# Side-chain changes in a nanobody against YbeY

The target is the endoribonuclease YbeY from an unclassified Anaerolineae bacterium, possibly just one domain of the full protein. The site is a patch of helices and loops where aromatic side chains lie among charged ones.

Target sequence: MATVRRAVQAALEGAGKEHSGELTVLITDDAQVEELNRVYRGVAASTDVLAFGDSEETDSWVLSPEAVPYLGDIVISYPRAVEQAAAYGHPTEEELSILVVHGVLHLLGYDHEEVDDREAMWQVQSTALARLGIRWEP

Starting nanobody: QVQLQESGGGLVQAGGSLRLSCAASGSKTIFASMGWYRQAPGKQRELVAVIDRFGADYADSVKGRFTISRDNAKNTVYLQMDSLRPEDTAVYYCNARESYSSRVDYWGQGTQVTVSS

Co-folded model of the target and the binder:
Amino acid sequence: MATVRRAVQAALEGAGKEHSGELTVLITDDAQVEELNRVYRGVAASTDVLAFGDSEETDSWVLSPEAVPYLGDIVISYPRAVEQAAAYGHPTEEELSILVVHGVLHLLGYDHEEVDDREAMWQVQSTALARLGIRWEP
Amino acid sequence: QVQLQESGGGLVQAGGSLRLSCAASGSKTIFASMGWYRQAPGKQRELVAVIDRFGADYADSVKGRFTISRDNAKNTVYLQMDSLRPEDTAVYYCNARESYSSRVDYWGQGTQVTVSS
């Protein structure tokens, strides 16, 4: 799990959001990813990584002063990551880093549907991955 | 030895459509990205569209008219070109890039697209 922790940190630092809040990364199997995707239908994340943002926590009746913002969840299938890493010809550890960084940026509000948004996201993603020694084209 | 083979070019009237295909052979892995560039006579080669696992990007001049897609199982990239204009006339080249770490580029020999008014 050191790989996942480093990738999360690199993404947060690359986006300038080191203290934005908490998030969870779940590394699991295809069955659990499929179940979570079905339950949460309409998830915007790619088929390789699911990212579930927190859009309604602010409607809580009472917020504790000690509350830390919750950014959301990232869910990755390990068998799928192994398969994709082999397909792209790089180590599984590198693939996990790419998927985690991509998922964190989605939780931070980046997206790649529009050209201007995509350019900004790719620049931050490239920067974050470079901190991990991974050259990724924006 | 990677080889890229373009097809689908030709002569078409303004307002018409063409679909370009580029099939890659000789690669053991899928490419990090595939794309299309074009070069009109006397001009420099320019990016038209590129696609990777996370999305596609287009030159401003073709946005809304051209659509790039890929089939990873076939190592093939497509360019659907709609609402063609005479200024789209060029040789279109397929490009493929190996994994992010290696960054090796491969190029096809090109296919001519001619749009008449």

Residues are numbered sequentially along each chain, not by an antibody scheme. All structures and shifts in binding here come from computation, not experiment. Each round makes one change to the working design, the best nanobody so far.

## Round 1: R53->Q

The binder's R53, in CDR2, forms salt bridges with the target's D48 and E95 and rests against its Y88. With glutamine there, the modelled interaction gets weaker. The variant cannot be placed reliably, perhaps because a shorter, neutral side chain cannot replace those charge pairs.

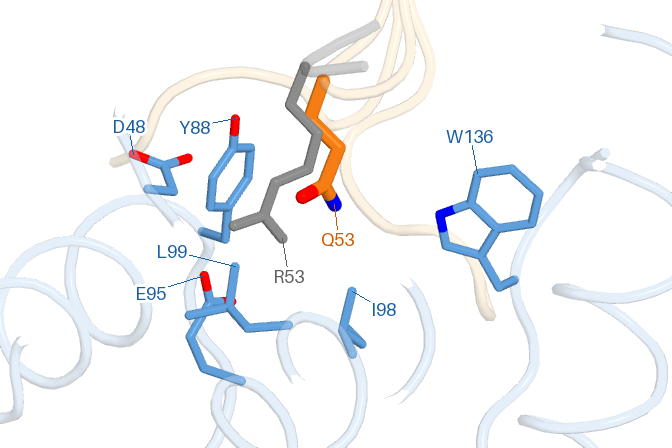
R53->Q near the target's D48, Y88 and E95, with the old side chain gray, the new one orange and target residues blue. In every panel, a dashed line is a polar contact in that particular model; the text follows the consensus of the predictions, so the two can differ.

## Round 2: I30->F

In CDR1, I30 lies against the target's A87 and Y88, sharing a backbone hydrogen bond with A87. Phenylalanine weakens the modelled interaction and leaves the pose uncertain. A rigid ring may be too bulky for this close approach.

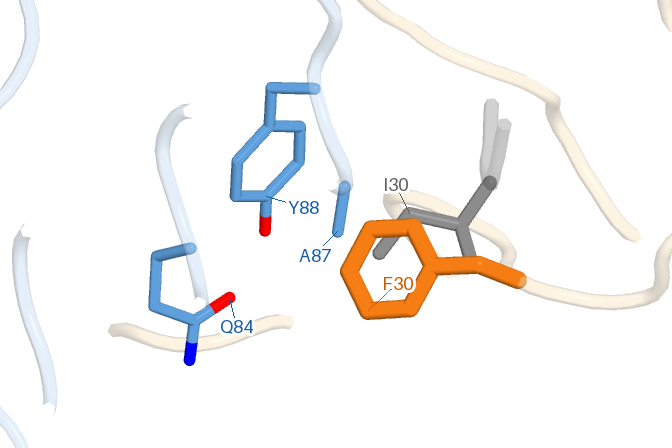
I30->F beside the target's Q84, A87 and Y88.

## Round 3: D52->M

The CDR2 residue D52 only grazes the target's W136. The modelled interaction is weaker with methionine, and no dependable pose emerges. So slight a contact does little to explain the loss, though aspartate might help shape the loop.

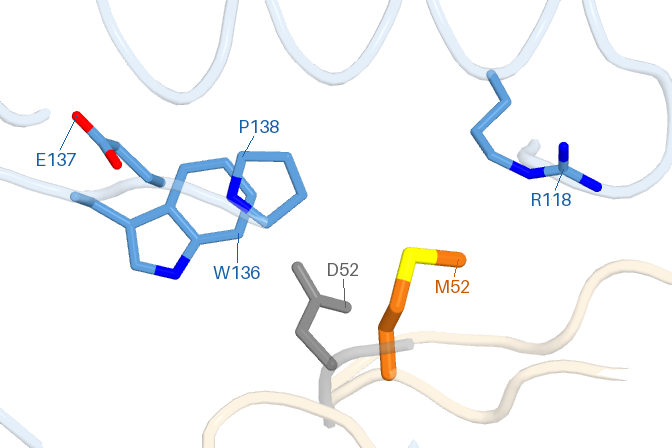
D52->M with the target's R118, W136 and E137.

## Round 4: R53->D

This change reverses the charge of the arginine that pairs with the target's D48 and E95. The modelled interaction stays about the same, and the working design is kept.

The nanobody takes a different pose, however, with D53 brushing the target's R41 and T47. The tie therefore says little about whether aspartate suits the original acidic spot.

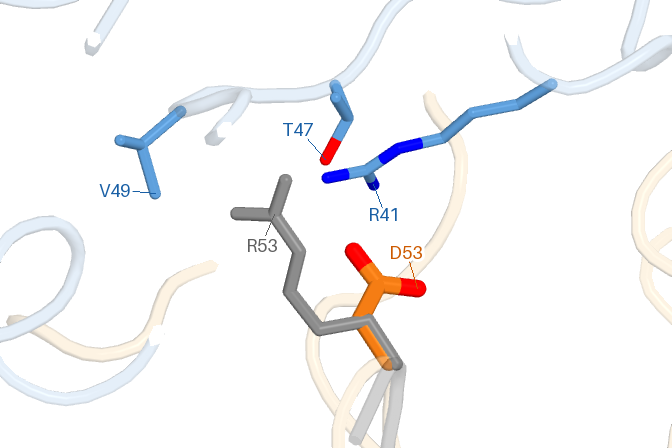
R53->D overlaid near the target's R41, T47 and V49.

## Round 5: R103->F

In CDR3, R103 leans on the target's R135. Swapping in phenylalanine makes the modelled interaction weaker, with no trustworthy pose. A flexible, charged side chain may suit this stretch better, since the target's acidic E137 is close by.

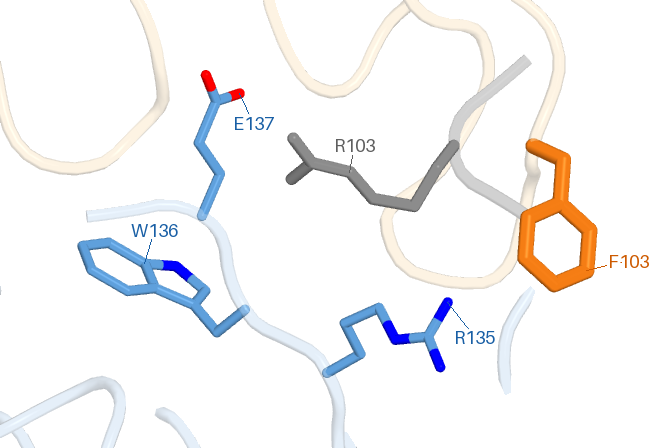
R103->F overlaid beside the target's R135, W136 and E137.

## Round 6: D52->E

Glutamate keeps the charge of D52, the residue skimming the target's W136, and adds one carbon. The modelled interaction weakens and the placement becomes unreliable. As methionine also loses ground, aspartate's shortness may matter here, and charge alone is not enough.

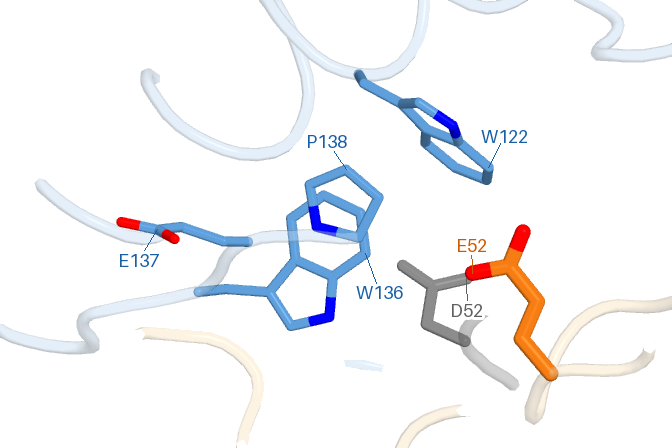
D52->E near the target's W122, W136 and E137.

## Round 7: T29->Q

T29, in CDR1, sits against the target's Y88. Glutamine gives a weaker modelled interaction and no clear pose. A compact threonine may simply fit this edge better than a longer side chain.

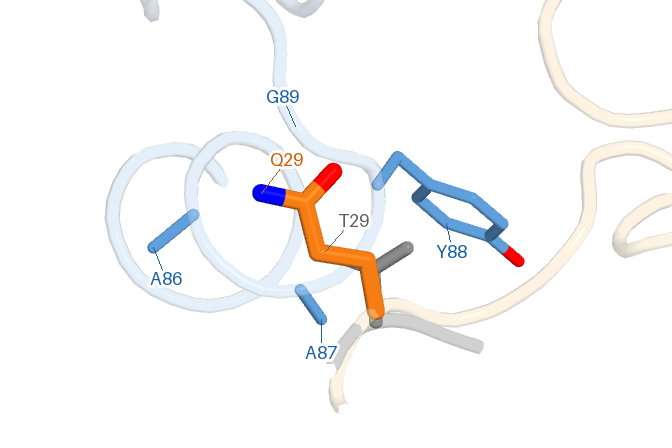
T29->Q next to the target's A87, Y88 and G89.

## Round 8: D57->S

D57, in CDR2, makes only glancing contact with the target's V115. With serine, the modelled interaction gets much stronger, and the change enters the working design.

The pose shifts. S57 hydrogen-bonds to the backbone of the target's H112 and nestles against V115 and R118. The binder's L47 now meets V115, its V50 meets R118, and its D52 forms a salt bridge with R118, while I30 loses its packing against A87. Removing a negative charge near the target's E113 and E114 probably lets CDR2 settle against this stretch.

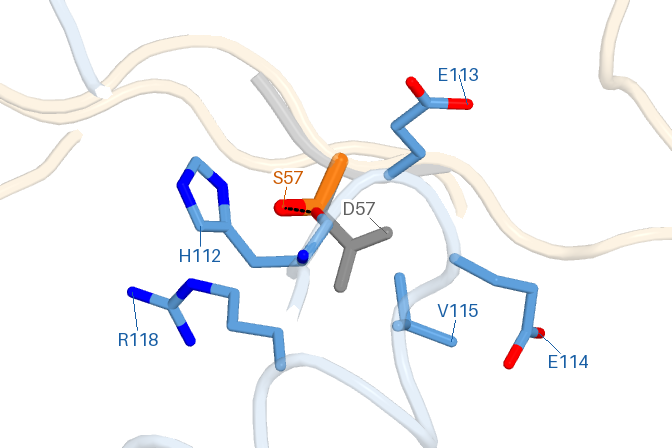
D57->S overlaid among the target's H112, E113, E114, V115 and R118.

## Round 9: R97->L

In the working design, R97 of CDR3 hydrogen-bonds to the backbone of the target's E137. Leucine leaves the modelled interaction much weaker and the pose in doubt. Its side chain cannot donate a hydrogen bond, which likely costs CDR3 an anchor.

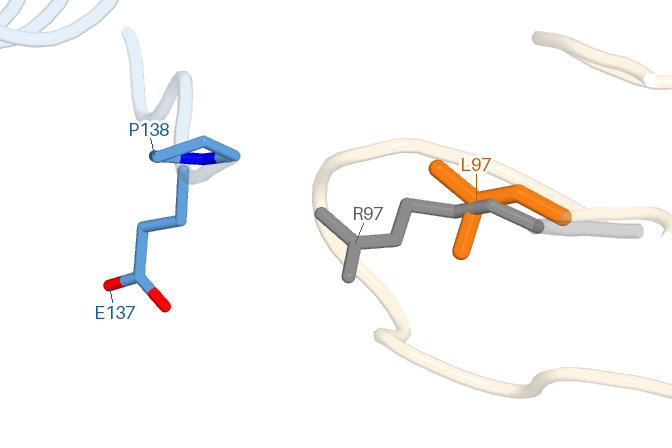
R97->L beside the target's E137 and P138.

## Round 10: Y100->W

Y100, in CDR3, hydrogen-bonds to the target's R118, lies against W136 and pairs backbone to backbone with E137. The modelled interaction becomes far weaker with tryptophan.

W100 keeps the W136 and E137 contacts and reaches Y88, but the bond to R118 disappears, as does the backbone bond from the binder's S101 to the target's R135. The binder's I30 and R97 gain contacts with A87 and P138, respectively. Tyrosine's hydroxyl seems to be worth more than a larger ring.

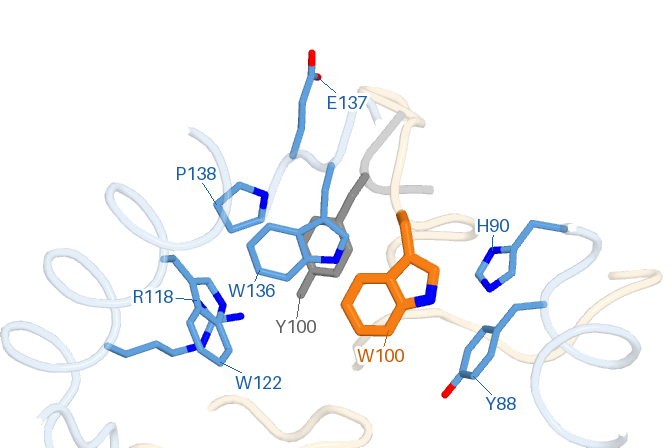
Y100->W among the target's Y88, R118, W136 and E137.

## Round 11: R53->S

Serine replaces the arginine that bridges the target's D48 and E95 and touches Y88. The modelled interaction weakens sharply, with no credible pose. Arginine's reach and charge appear important to this way of binding, as the only substitute that holds level, aspartate, does so in another pose.

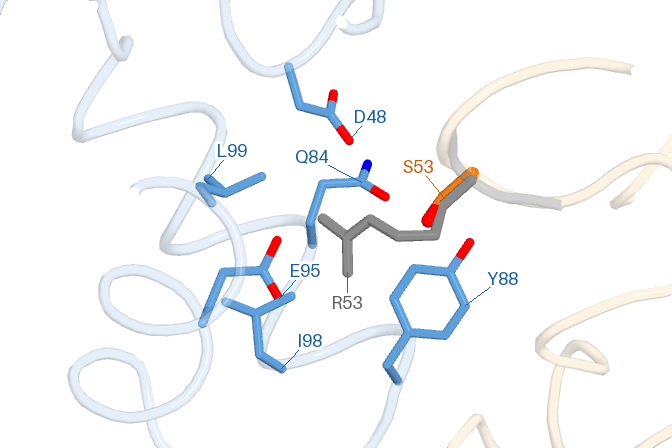
R53->S overlaid near the target's D48, Y88 and E95.

## Round 12: F31->M

F31, in CDR1, hardly contacts the target's Y88. Methionine makes the modelled interaction much weaker.

M31 touches Y88 just as lightly, so the effect is probably indirect. The binder's F54 loses the target's W136, Y100 loses its bond to R118, and R97 trades the backbone of E137 for that of P138.

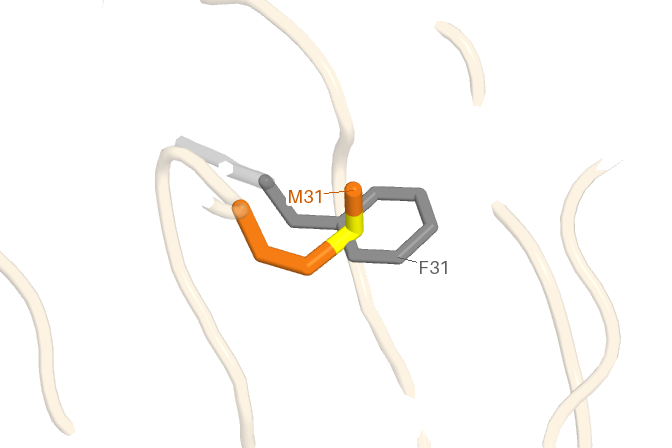
F31->M, with no target residue close enough to draw.

## Round 13: F31->L

Leucine now replaces the same phenylalanine at the fringe of the target's Y88. The modelled interaction gets stronger, and L31 joins S57 in the working design.

L31 also only brushes Y88, but its neighbour I30 regains its fit against the target's A87. Leucine's branched shape may support CDR1 in a way that flexible methionine does not, though the contacts cannot settle this.

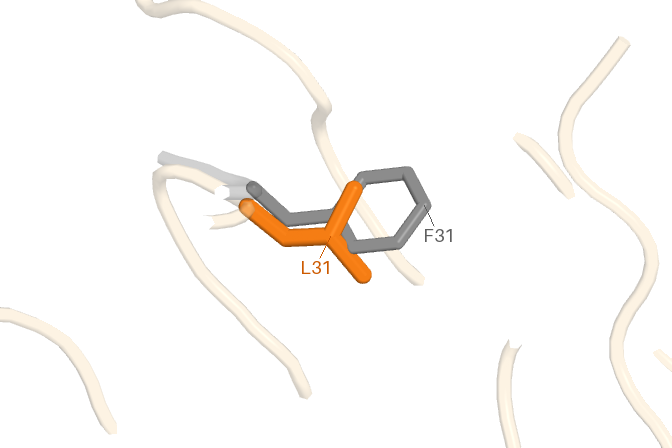
F31->L, with no target residue within drawing range.

## Round 14: A59->V

A59, in CDR2, is in faint contact with the target's E114 and V115. Valine leaves the modelled interaction essentially unchanged and is not carried forward. V59 does press against V115, but that extra hydrophobic contact apparently adds little.

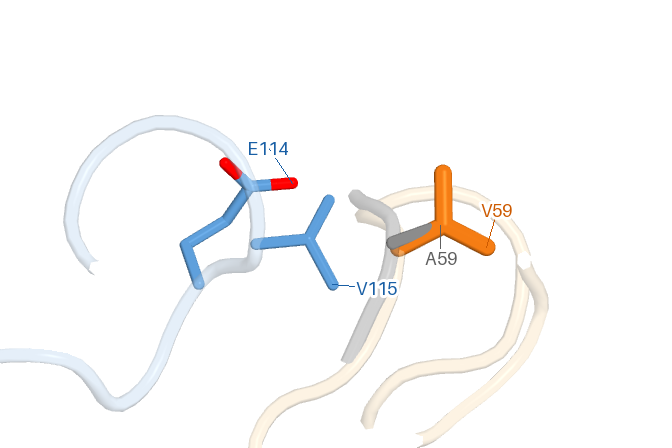
A59->V beside the target's E114 and V115.

## Round 15: Y58->K

The backbone of Y58, in CDR2, hydrogen-bonds to the backbone of the target's E113 and V115. With lysine the modelled interaction holds about level, so tyrosine stays.

K58 keeps those bonds, which probably explains the tolerance, since they need no particular side chain. The binder's K63 loses its salt bridge to E113, and S101 its bond to R135, at no evident net cost.

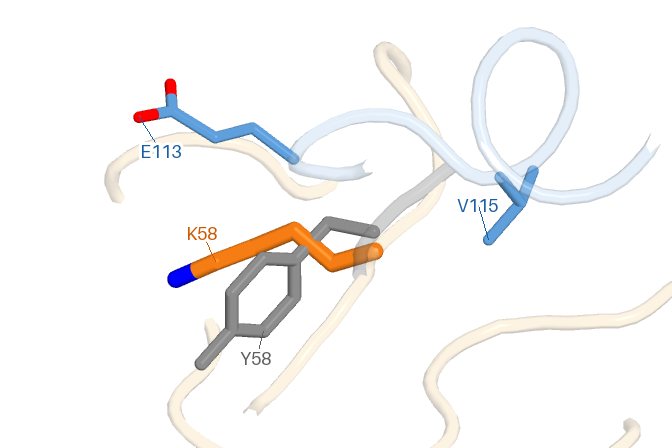
Y58->K alongside the target's E113 and V115.

## Round 16: R97->M

R97 now hydrogen-bonds to the backbone of both E137 and P138 on the target. A much weaker modelled interaction follows the switch to methionine.

M97 merely skims E137, and the binder's Y100 loses its bonds to the target's R118 and W122. Like leucine, methionine has no side-chain donor, suggesting that arginine's hydrogen bonds help hold CDR3 in place.

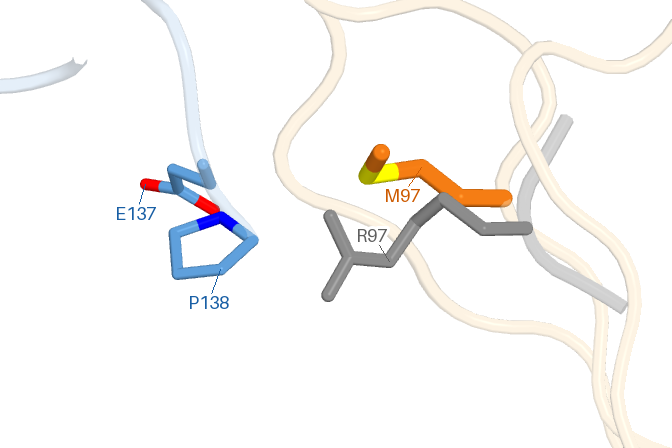
R97->M near the target's E137 and P138.

## Round 17: F54->N

F54, in CDR2, sets its ring against the target's H102 and W122. Asparagine greatly weakens the modelled interaction, and the variant finds no convincing pose. A small polar amide presumably cannot cover these rings as phenylalanine does.

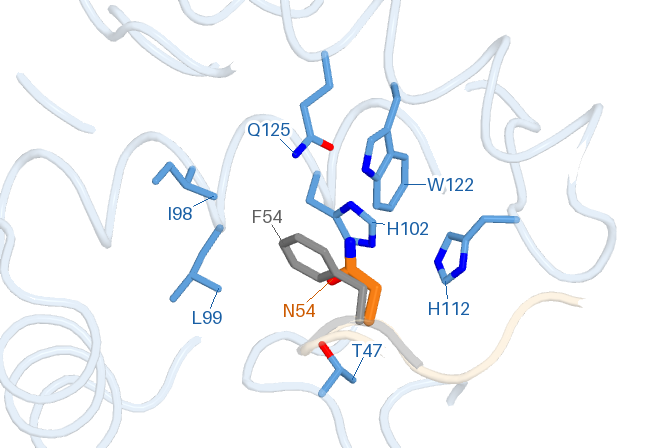
F54->N overlaid among the target's I98, H102 and W122.

## Round 18: T29->Y

In the working design, T29 just reaches the target's A87. The modelled interaction is far weaker with tyrosine, and the pose is unresolved. That light contact hardly explains the drop, but both substitutes tried are larger than threonine, so room may be limited.

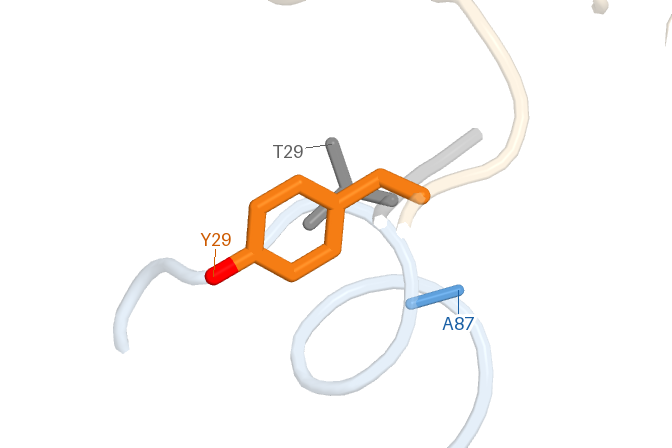
T29->Y overlaid beside the target's A87.

## The final design: D57->S and F31->L

The best design carries D57->S and F31->L. Its modelled interaction is much stronger than that of the starting nanobody, and its interface is predicted with confidence.

Final nanobody: QVQLQESGGGLVQAGGSLRLSCAASGSKTILASMGWYRQAPGKQRELVAVIDRFGASYADSVKGRFTISRDNAKNTVYLQMDSLRPEDTAVYYCNARESYSSRVDYWGQGTQVTVSS

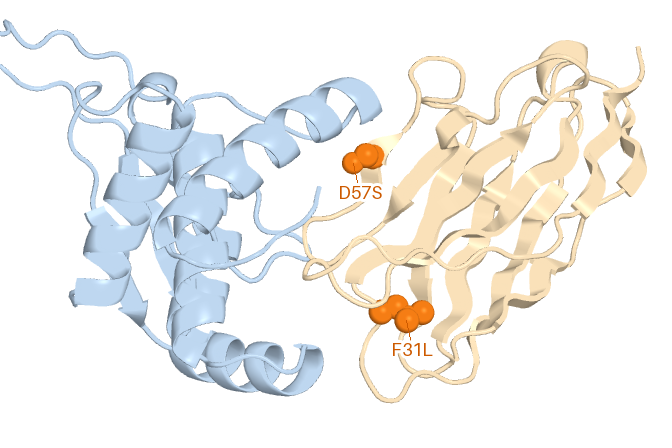
The final complex, with the target pale blue, the binder pale orange and the changed side chains as orange spheres.

## What this target wants

The predictions favor an interface carried by CDR2 and CDR3. In CDR2, they favor arginine at 53 for the target's D48 and E95, and an aromatic ring at 54 against H102 and W122. A small, neutral serine at 57 suits the stretch from H112 to R118, and in that pose the binder's short aspartate at 52 pairs with R118.

In CDR3, the preference is for side chains that make polar contacts: R97 to the backbone of the target's E137 and P138, Y100 to R118 and W122, and R103 to E137 and P138. CDR1 does best with threonine at 29, isoleucine at 30 against the target's A87 and Y88, and leucine at 31. Binder positions 58 and 59 each tolerate the one substitute tried, without a predicted gain.

The predictions argue against larger side chains at binder positions 29, 30, 52 and 100, methionine at 31, aspartate at 57 and a small polar residue at 54. They also discourage trading the arginines at 53, 97 and 103 for uncharged residues.